Interviewer: The target is a glutaredoxin domain-containing protein from Actinomycetota.

Target sequence: MAGEIVVYTRPGCPFCFMLRRGLRKRKIRFTEVNIWEDPAAAAAVRAVADGNETVPTVHVAGQWLVNPKAAKVAELAAA

Starting nanobody, numbered sequentially: EVQLVESGGGVVQPGGSLRLSCVASRISSENSLMAWYRQTPGNQRDWLATIISSSKTDYADSVKGRFTVSRDNAKNTVYLQMNSLRPEDTALYYCRDHYYSYWGQGTLVTVSS

Predicted complex (target, then binder):
Amino acid sequence: MAGEIVVYTRPGCPFCFMLRRGLRKRKIRFTEVNIWEDPAAAAAVRAVADGNETVPTVHVAGQWLVNPKAAKVAELAAA
Amino acid sequence: EVQLVESGGGVVQPGGSLRLSCVASRISSENSLMAWYRQTPGNQRDWLATIISSSKTDYADSVKGRFTVSRDNAKNTVYLQMNSLRPEDTALYYCRDHYYSYWGQGTLVTVSS
């Protein structure tokens, strides 16, 4: 289960850039979804971020993380 | 490999109900994003509903109050309950898991008098 990671982002998002870099530095594979191009993704983010389209938001190992650091994502992915 | 198979479509009269199913070929995460879309001839695919858990769902305005999405993680199945169907609901219906990112063949719903 821990190998399936989806990172929800948008264009121009500084925290998304930093998270992406941190995950790549750790050699963590993930699928990236642009919420501005996918209404279903935007809806999912709103459902976990109190109605806001807060990015980056990550699904990993059955858990949703709003604006996480790469280290936390890595911790859950390694479980 | 993972595949999503939609079923449950058919012909129904206006005001009727149908329940669509989306079965995954193997277990994905219990809280992964699953979504329903539909497409009419000559138009783009429209988002209808999103589910990540039994209590975390969202709907497009055009179907809110008439359609309900649910999931049964034990069966790797997501459902779309469609009530008060109208002719404009006639479409090919698709489900999607964002991790695996591909479209199935869909299931056809025809609402006609």

Designer: Every structure and outcome here is a model's prediction, not a measurement.

Interviewer: In the binder's CDR1, Leu33 rests against target Ala40, Ala44 and Trp64. Does L33I help or harm binding?

Designer: It's predicted to harm it. The variant has no reliable pose, so I can only suggest that isoleucine, branching nearer the backbone, fits that surface less well.

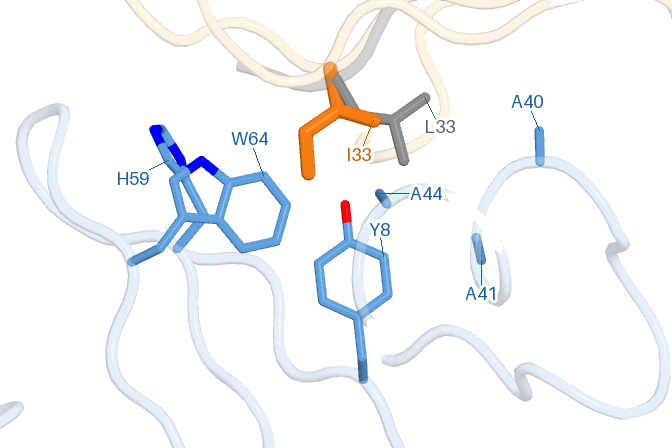
L33I on the earlier pose near target Ala40, Ala44 and Trp64, with the old side chain gray, the new one orange and target residues blue. In every panel, a dashed line is a polar contact in that particular model; the text counts only contacts that most of the models share.

Interviewer: Next door, binder Ser32 just grazes target His59. How would you describe the impact of S32I?

Designer: Negative, the prediction says, and again no pose is dependable. A bulky hydrophobic group may crowd the loop.

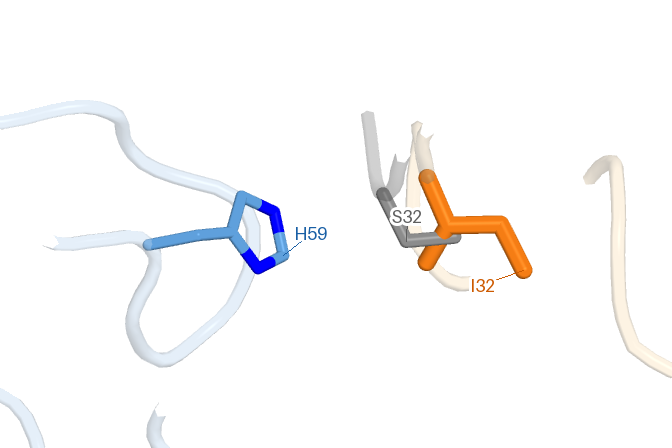
S32I beside target His59.

Interviewer: Ser54, in CDR2, has no lasting target contact. Does S54N outperform the best design so far?

Designer: Yes, it's predicted to bind better, and it carries forward. Asn54 doesn't engage the target either, so contacts don't explain the gain.

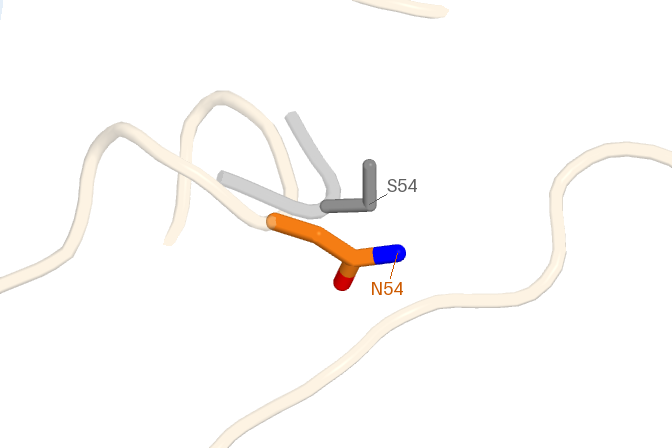
S54N, with no target residue close enough to show.

Interviewer: CDR2's Asp58 lies against target Ala43 and forms a salt bridge with target Arg46. Is D58Q harmful or helpful?

Designer: Very helpful in the model, so it stays. Gln58 keeps the Ala43 contact and hydrogen-bonds to Arg46, while binder Glu30 gains a backbone hydrogen bond to target His59. A longer, neutral side chain may suit this alanine-rich helix by reaching the arginine without putting a charge beside the methyl groups.

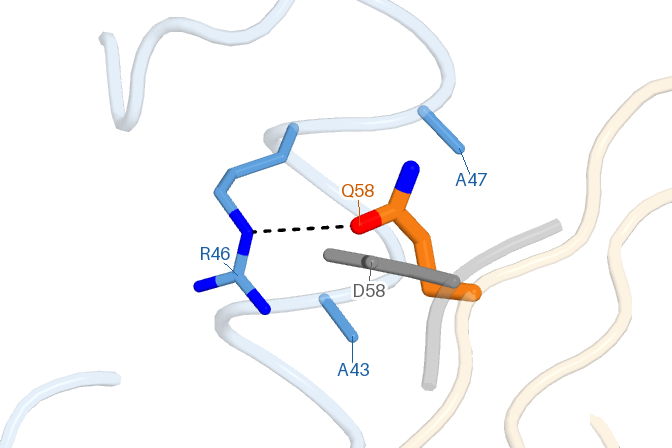
D58Q with target Ala43, Arg46 and Ala47.

Interviewer: Tyr100, in CDR3, initially bonded to target Glu4 but now has no stable contact. Evaluate Y100K: better, worse or equivalent?

Designer: A better predicted binder, and the new best design so far. Lys100 hydrogen-bonds to the backbone of target Glu37. Binder His98 loses its bond to target Asp38 and replaces binder Tyr99 against target Val6. A positive charge plausibly suits the acidic Glu37 and Asp38 loop.

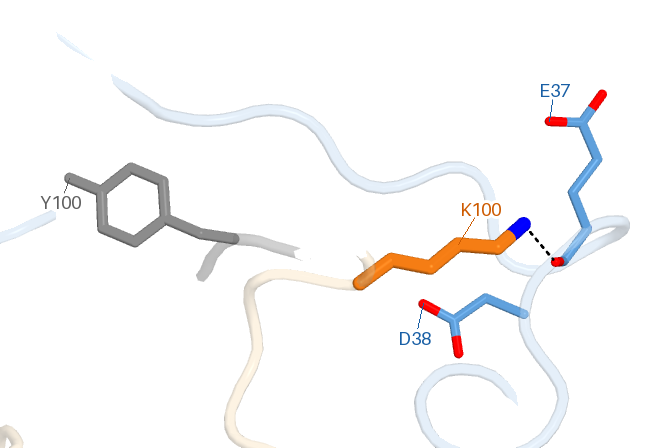
Y100K near target Glu37 and Asp38, with the old binder laid onto the new pose.

Interviewer: Binder Tyr99 leans on target Glu4 and hydrogen-bonds to it. Tell me plainly whether Y99I helps or harms.

Designer: It harms predicted binding. Ile99 only brushes target Glu4 and Val6, and binder Arg96 loses its salt bridge to target Asp38. Isoleucine has no hydroxyl for the glutamate, which may loosen CDR3.

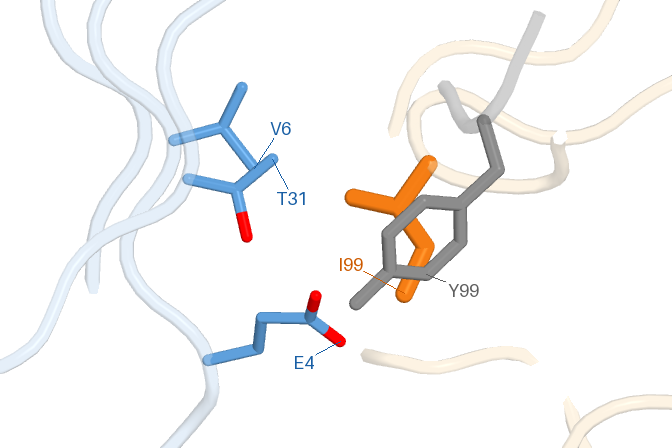
Y99I with target Glu4, Val6 and Thr31.

Interviewer: Binder Ser101 makes no regular contact. What's the impact of Y99I+S101D, which also replaces that Glu4-bonding tyrosine?

Designer: Most likely negative, by the model. Ile99 sits against target Glu4, Val6 and His59, while Asp101 stays clear. Binder His98 shifts from target Val6 to Asp38, and binder Glu30 loses its bond to His59. The added packing apparently doesn't make up for the tyrosine.

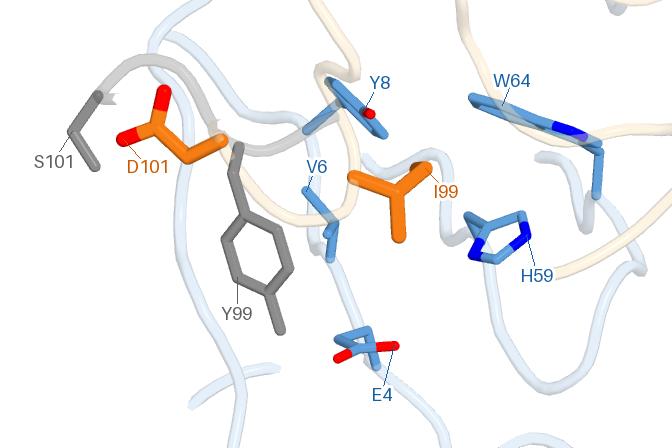
Y99I+S101D near target Glu4, Val6 and His59, with the old binder laid onto the new pose.

Interviewer: CDR1's Ser28 has no consistent contact either. Does S28I+Y99I outperform the best design so far?

Designer: No, predicted performance is on par, and neither mutation is kept. Ile28 stays off the target, and Ile99 merely skims target Thr31. Since Y99I alone does worse, S28I may compensate, though contacts don't show how.

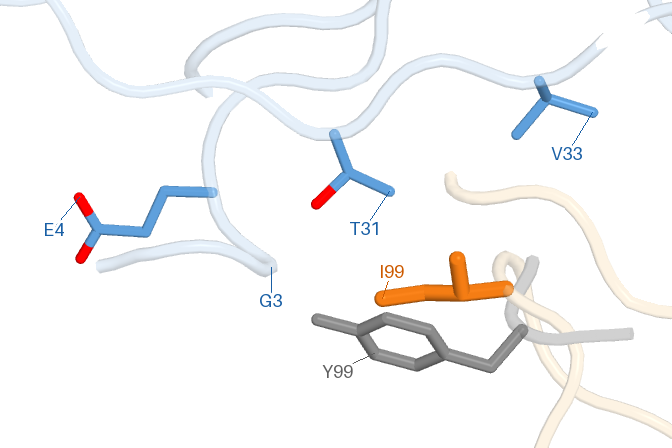
Y99I with target Glu4, Thr31 and Val33.

Interviewer: Binder Ser29 lightly touches target Glu4 and His59. Is S29L harmful or helpful?

Designer: Very harmful, according to the prediction, which settles on no clear pose. Leucine may be too large and greasy for this polar edge.

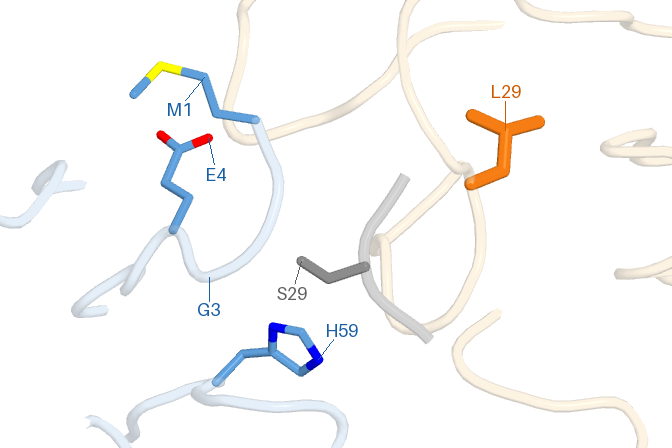
S29L on the earlier pose near target Glu4 and His59.

Interviewer: CDR1's Met34 has no sustained target contact. Is M34V better, worse or equivalent?

Designer: Far worse in the model. Val34 makes no contact either, but binder Tyr37 stops packing against target Ala40, and Arg96's salt bridge to target Asp38 goes. This position usually faces a nanobody's core, so shrinking it may disturb the residues that do bind.

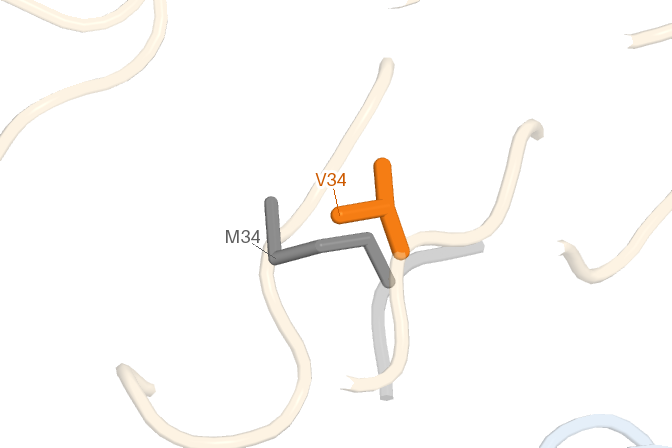
M34V, with no target residue nearby to show.

Interviewer: CDR2's Ile52 nestles against target Ala44, Val48 and Trp64. Does I52L help or harm?

Designer: It's expected to harm binding. Leu52 trades Val48 for target Ala47. Binder Ser32 picks up target Tyr8, His59 and Trp64, but binder Glu30 and Asn31 lose their hydrogen bonds to the target. Isoleucine's shape seems to help keep neighbouring CDR1 in register.

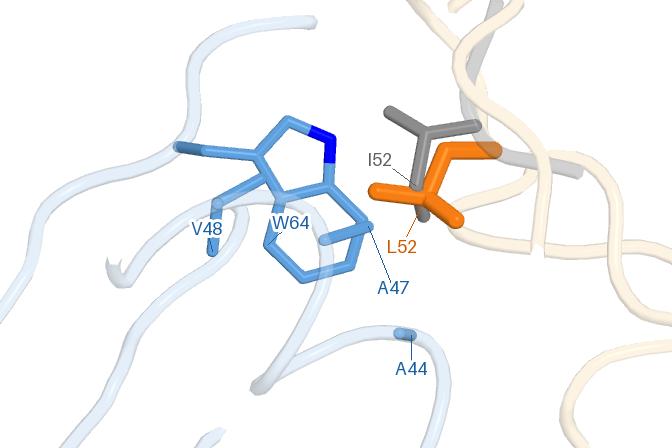
I52L among target Ala44, Ala47, Val48 and Trp64.

Interviewer: How would you describe S28I+S101D, at those two binder serines without stable contacts?

Designer: Positive for predicted binding, and both mutations carry forward. Neither new residue holds onto the target, so contacts offer no explanation, and I can't divide the credit.

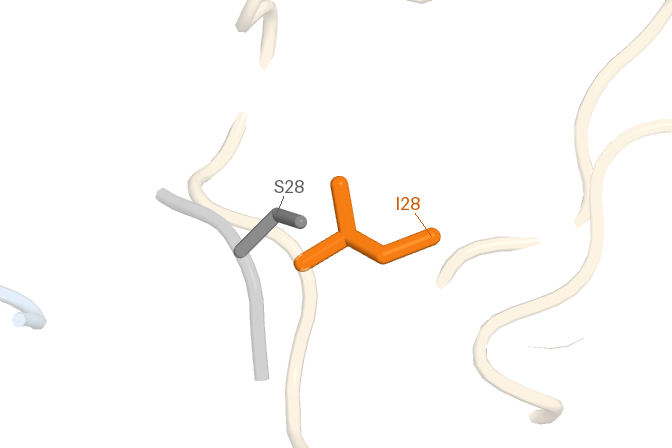
S28I, with no target residue within drawing range.

Interviewer: Binder Asn31 hydrogen-bonds to the backbone of target Gly62, and through its own backbone to target Trp64. Does N31I beat the best design so far?

Designer: No, it's predicted to fall far short, with no trustworthy pose. Isoleucine's side chain can't hydrogen-bond, which probably costs CDR1 an anchor.

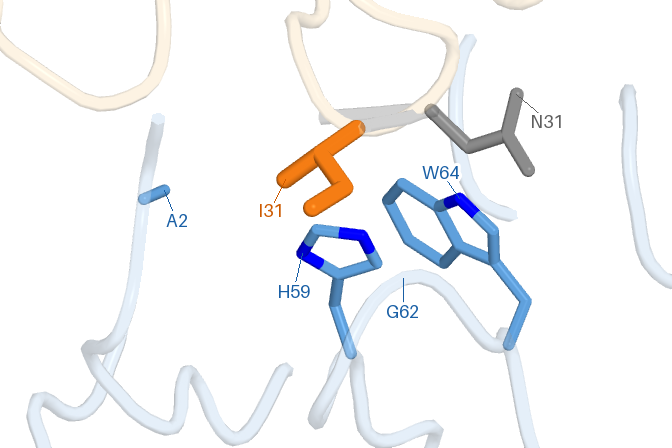
N31I near target His59, Gly62 and Trp64.

Interviewer: CDR2's Thr50 bonds to the backbone of target Ala40 and sits against Ala43 and Ala44. Is T50H harmful or helpful?

Designer: Strongly harmful in the prediction, and the pose is uncertain. Those alanines let the helix come very close, probably leaving no room for a ring.

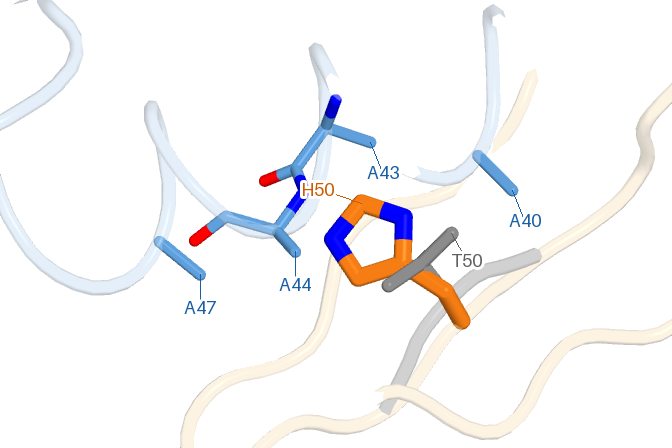
T50H on the earlier pose beside target Ala40, Ala43 and Ala44.

Interviewer: Binder Lys100 now only grazes target Glu37 and Asp38. Evaluate K100N.

Designer: A far worse predicted binder. Asn100 has no lasting contact, binder His98 moves from target Glu4 and Val6 to Val33 and Asp38, and binder Tyr37 loses its bond to target Ala40. Lysine outdoes both neutral residues here, suggesting that charge matters even with little direct contact.

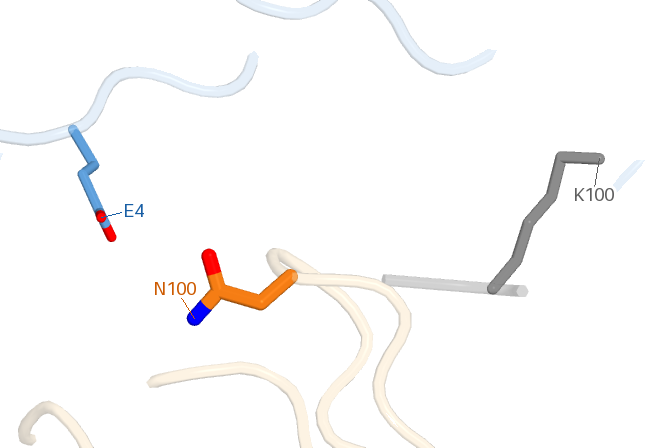
K100N with target Glu4, the old binder laid onto the new pose.

Interviewer: CDR3's Arg96 forms that salt bridge with target Asp38. Plainly, does R96H help or harm?

Designer: It harms predicted binding a great deal. His96 doesn't engage the target. Binder His98 switches its bond from target Glu4 to Asp38, and binder Tyr37 lets go of target Ala40. Shorter and mostly uncharged, histidine probably can't stand in for arginine.

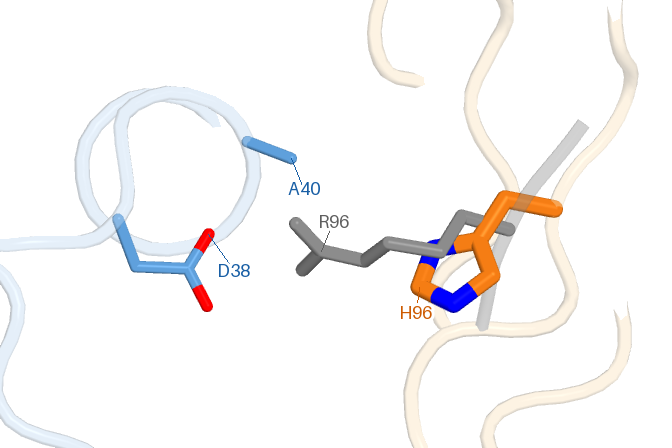
R96H near target Asp38 and Ala40.

Interviewer: Back to binder Thr50, against target Ala40, Ala43 and Ala44. What's the impact of T50F?

Designer: Strongly negative in the model, without a reliable pose. Polar and nonpolar rings both fare badly, which points to size, or the missing hydroxyl, as the trouble.

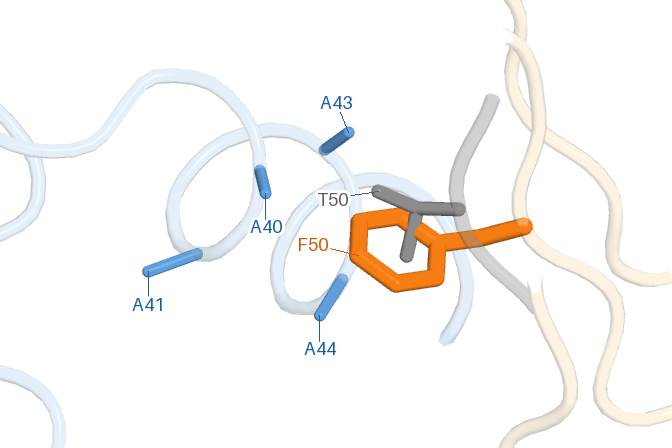
T50F beside target Ala40, Ala41, Ala43 and Ala44.

Interviewer: Binder Leu33 now contacts target Tyr8, Ala40, Ala41 and Ala44, while CDR2's Lys56 brushes target Ala47 and Val48. Does L33Y+K56I outperform the best design so far?

Designer: No, it's predicted to do far worse. Tyr33 keeps leucine's partners and bonds to target Asp38, and Ile56 rests on Ala47. But binder Glu30, Thr50 and Ile52 lose contact with target His59, Ala43 and Val48, respectively. The pair may shift the binder's seating, though I can't blame either alone.

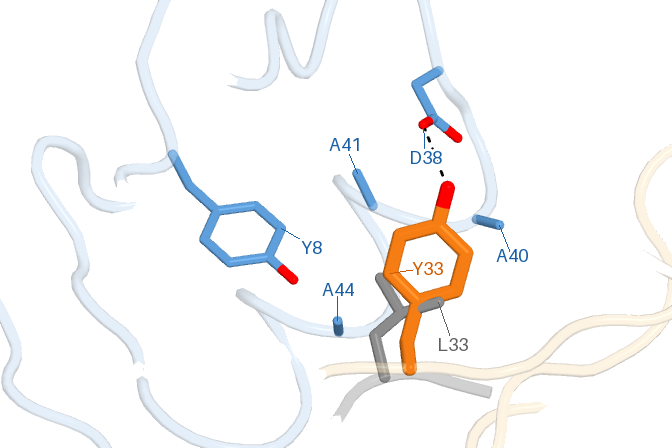
L33Y with target Tyr8, Asp38, Ala40, Ala41 and Ala44.

Interviewer: Binder Tyr99 still hydrogen-bonds to target Glu4. Is Y99F harmful or helpful?

Designer: Harmful, as modelled. Phe99 lies against target His59 and Trp64 instead. Some packing appears elsewhere, but binder Glu30 and Tyr37 lose their bonds to target His59 and Ala40. Only the hydroxyl is removed, so it likely positions the ring.

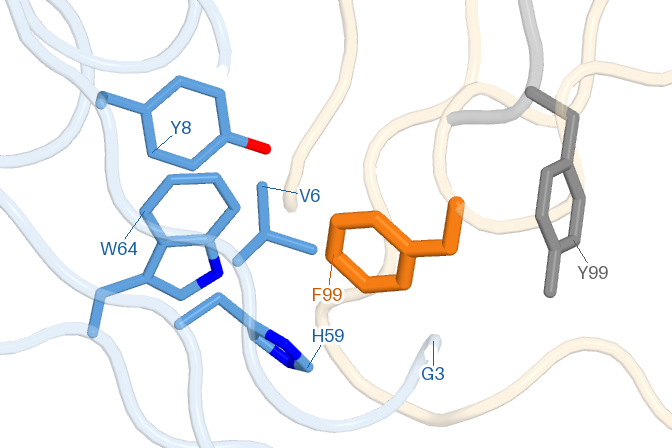
Y99F near target His59 and Trp64, with the old binder laid onto the new pose.

Interviewer: Which design comes out on top?

Designer: The one carrying S28I+S54N+D58Q+Y100K+S101D, predicted to bind far better than the start, with a confidently modelled interface.

Its sequence: EVQLVESGGGVVQPGGSLRLSCVASRIISENSLMAWYRQTPGNQRDWLATIISNSKTQYADSVKGRFTVSRDNAKNTVYLQMNSLRPEDTALYYCRDHYKDYWGQGTLVTVSS

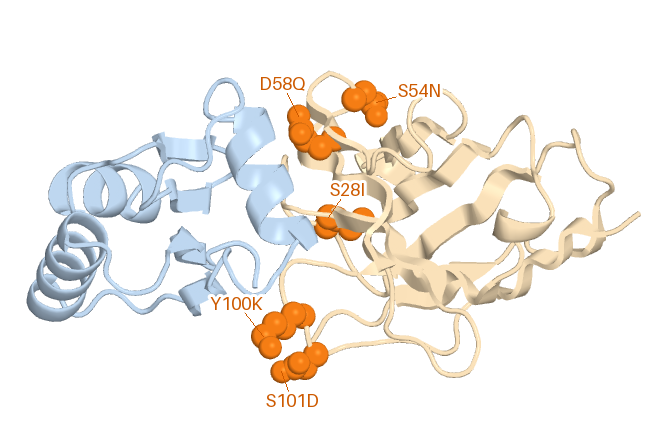
The final complex, with the target pale blue, the binder pale orange and side chains that differ from the start as orange spheres.

Interviewer: So what does this target want from a binder?

Designer: The predictions favor a close fit against its alanine-rich helix, made by binder Leu33, Thr50 and Ile52 with framework Tyr37 and Trp47. Position 50 wants a small side chain able to hydrogen-bond, and even swapping leucine and isoleucine at 33 or 52 costs predicted binding. At 58, neutral glutamine is preferred to aspartate against target Arg46.

Around that patch they favor polar anchors: binder Glu30's backbone on target His59, Asn31 on target Gly62 and Trp64, and His98 and Tyr99 on target Glu4. The acidic Glu37 and Asp38 loop suits long, positive side chains, namely binder Arg96 and Lys100.

They argue against rings at binder position 50, bulky hydrophobic residues at 29, 31 and 32, shrinking Met34, and removing Tyr99's hydroxyl or the charges at 96 and 100.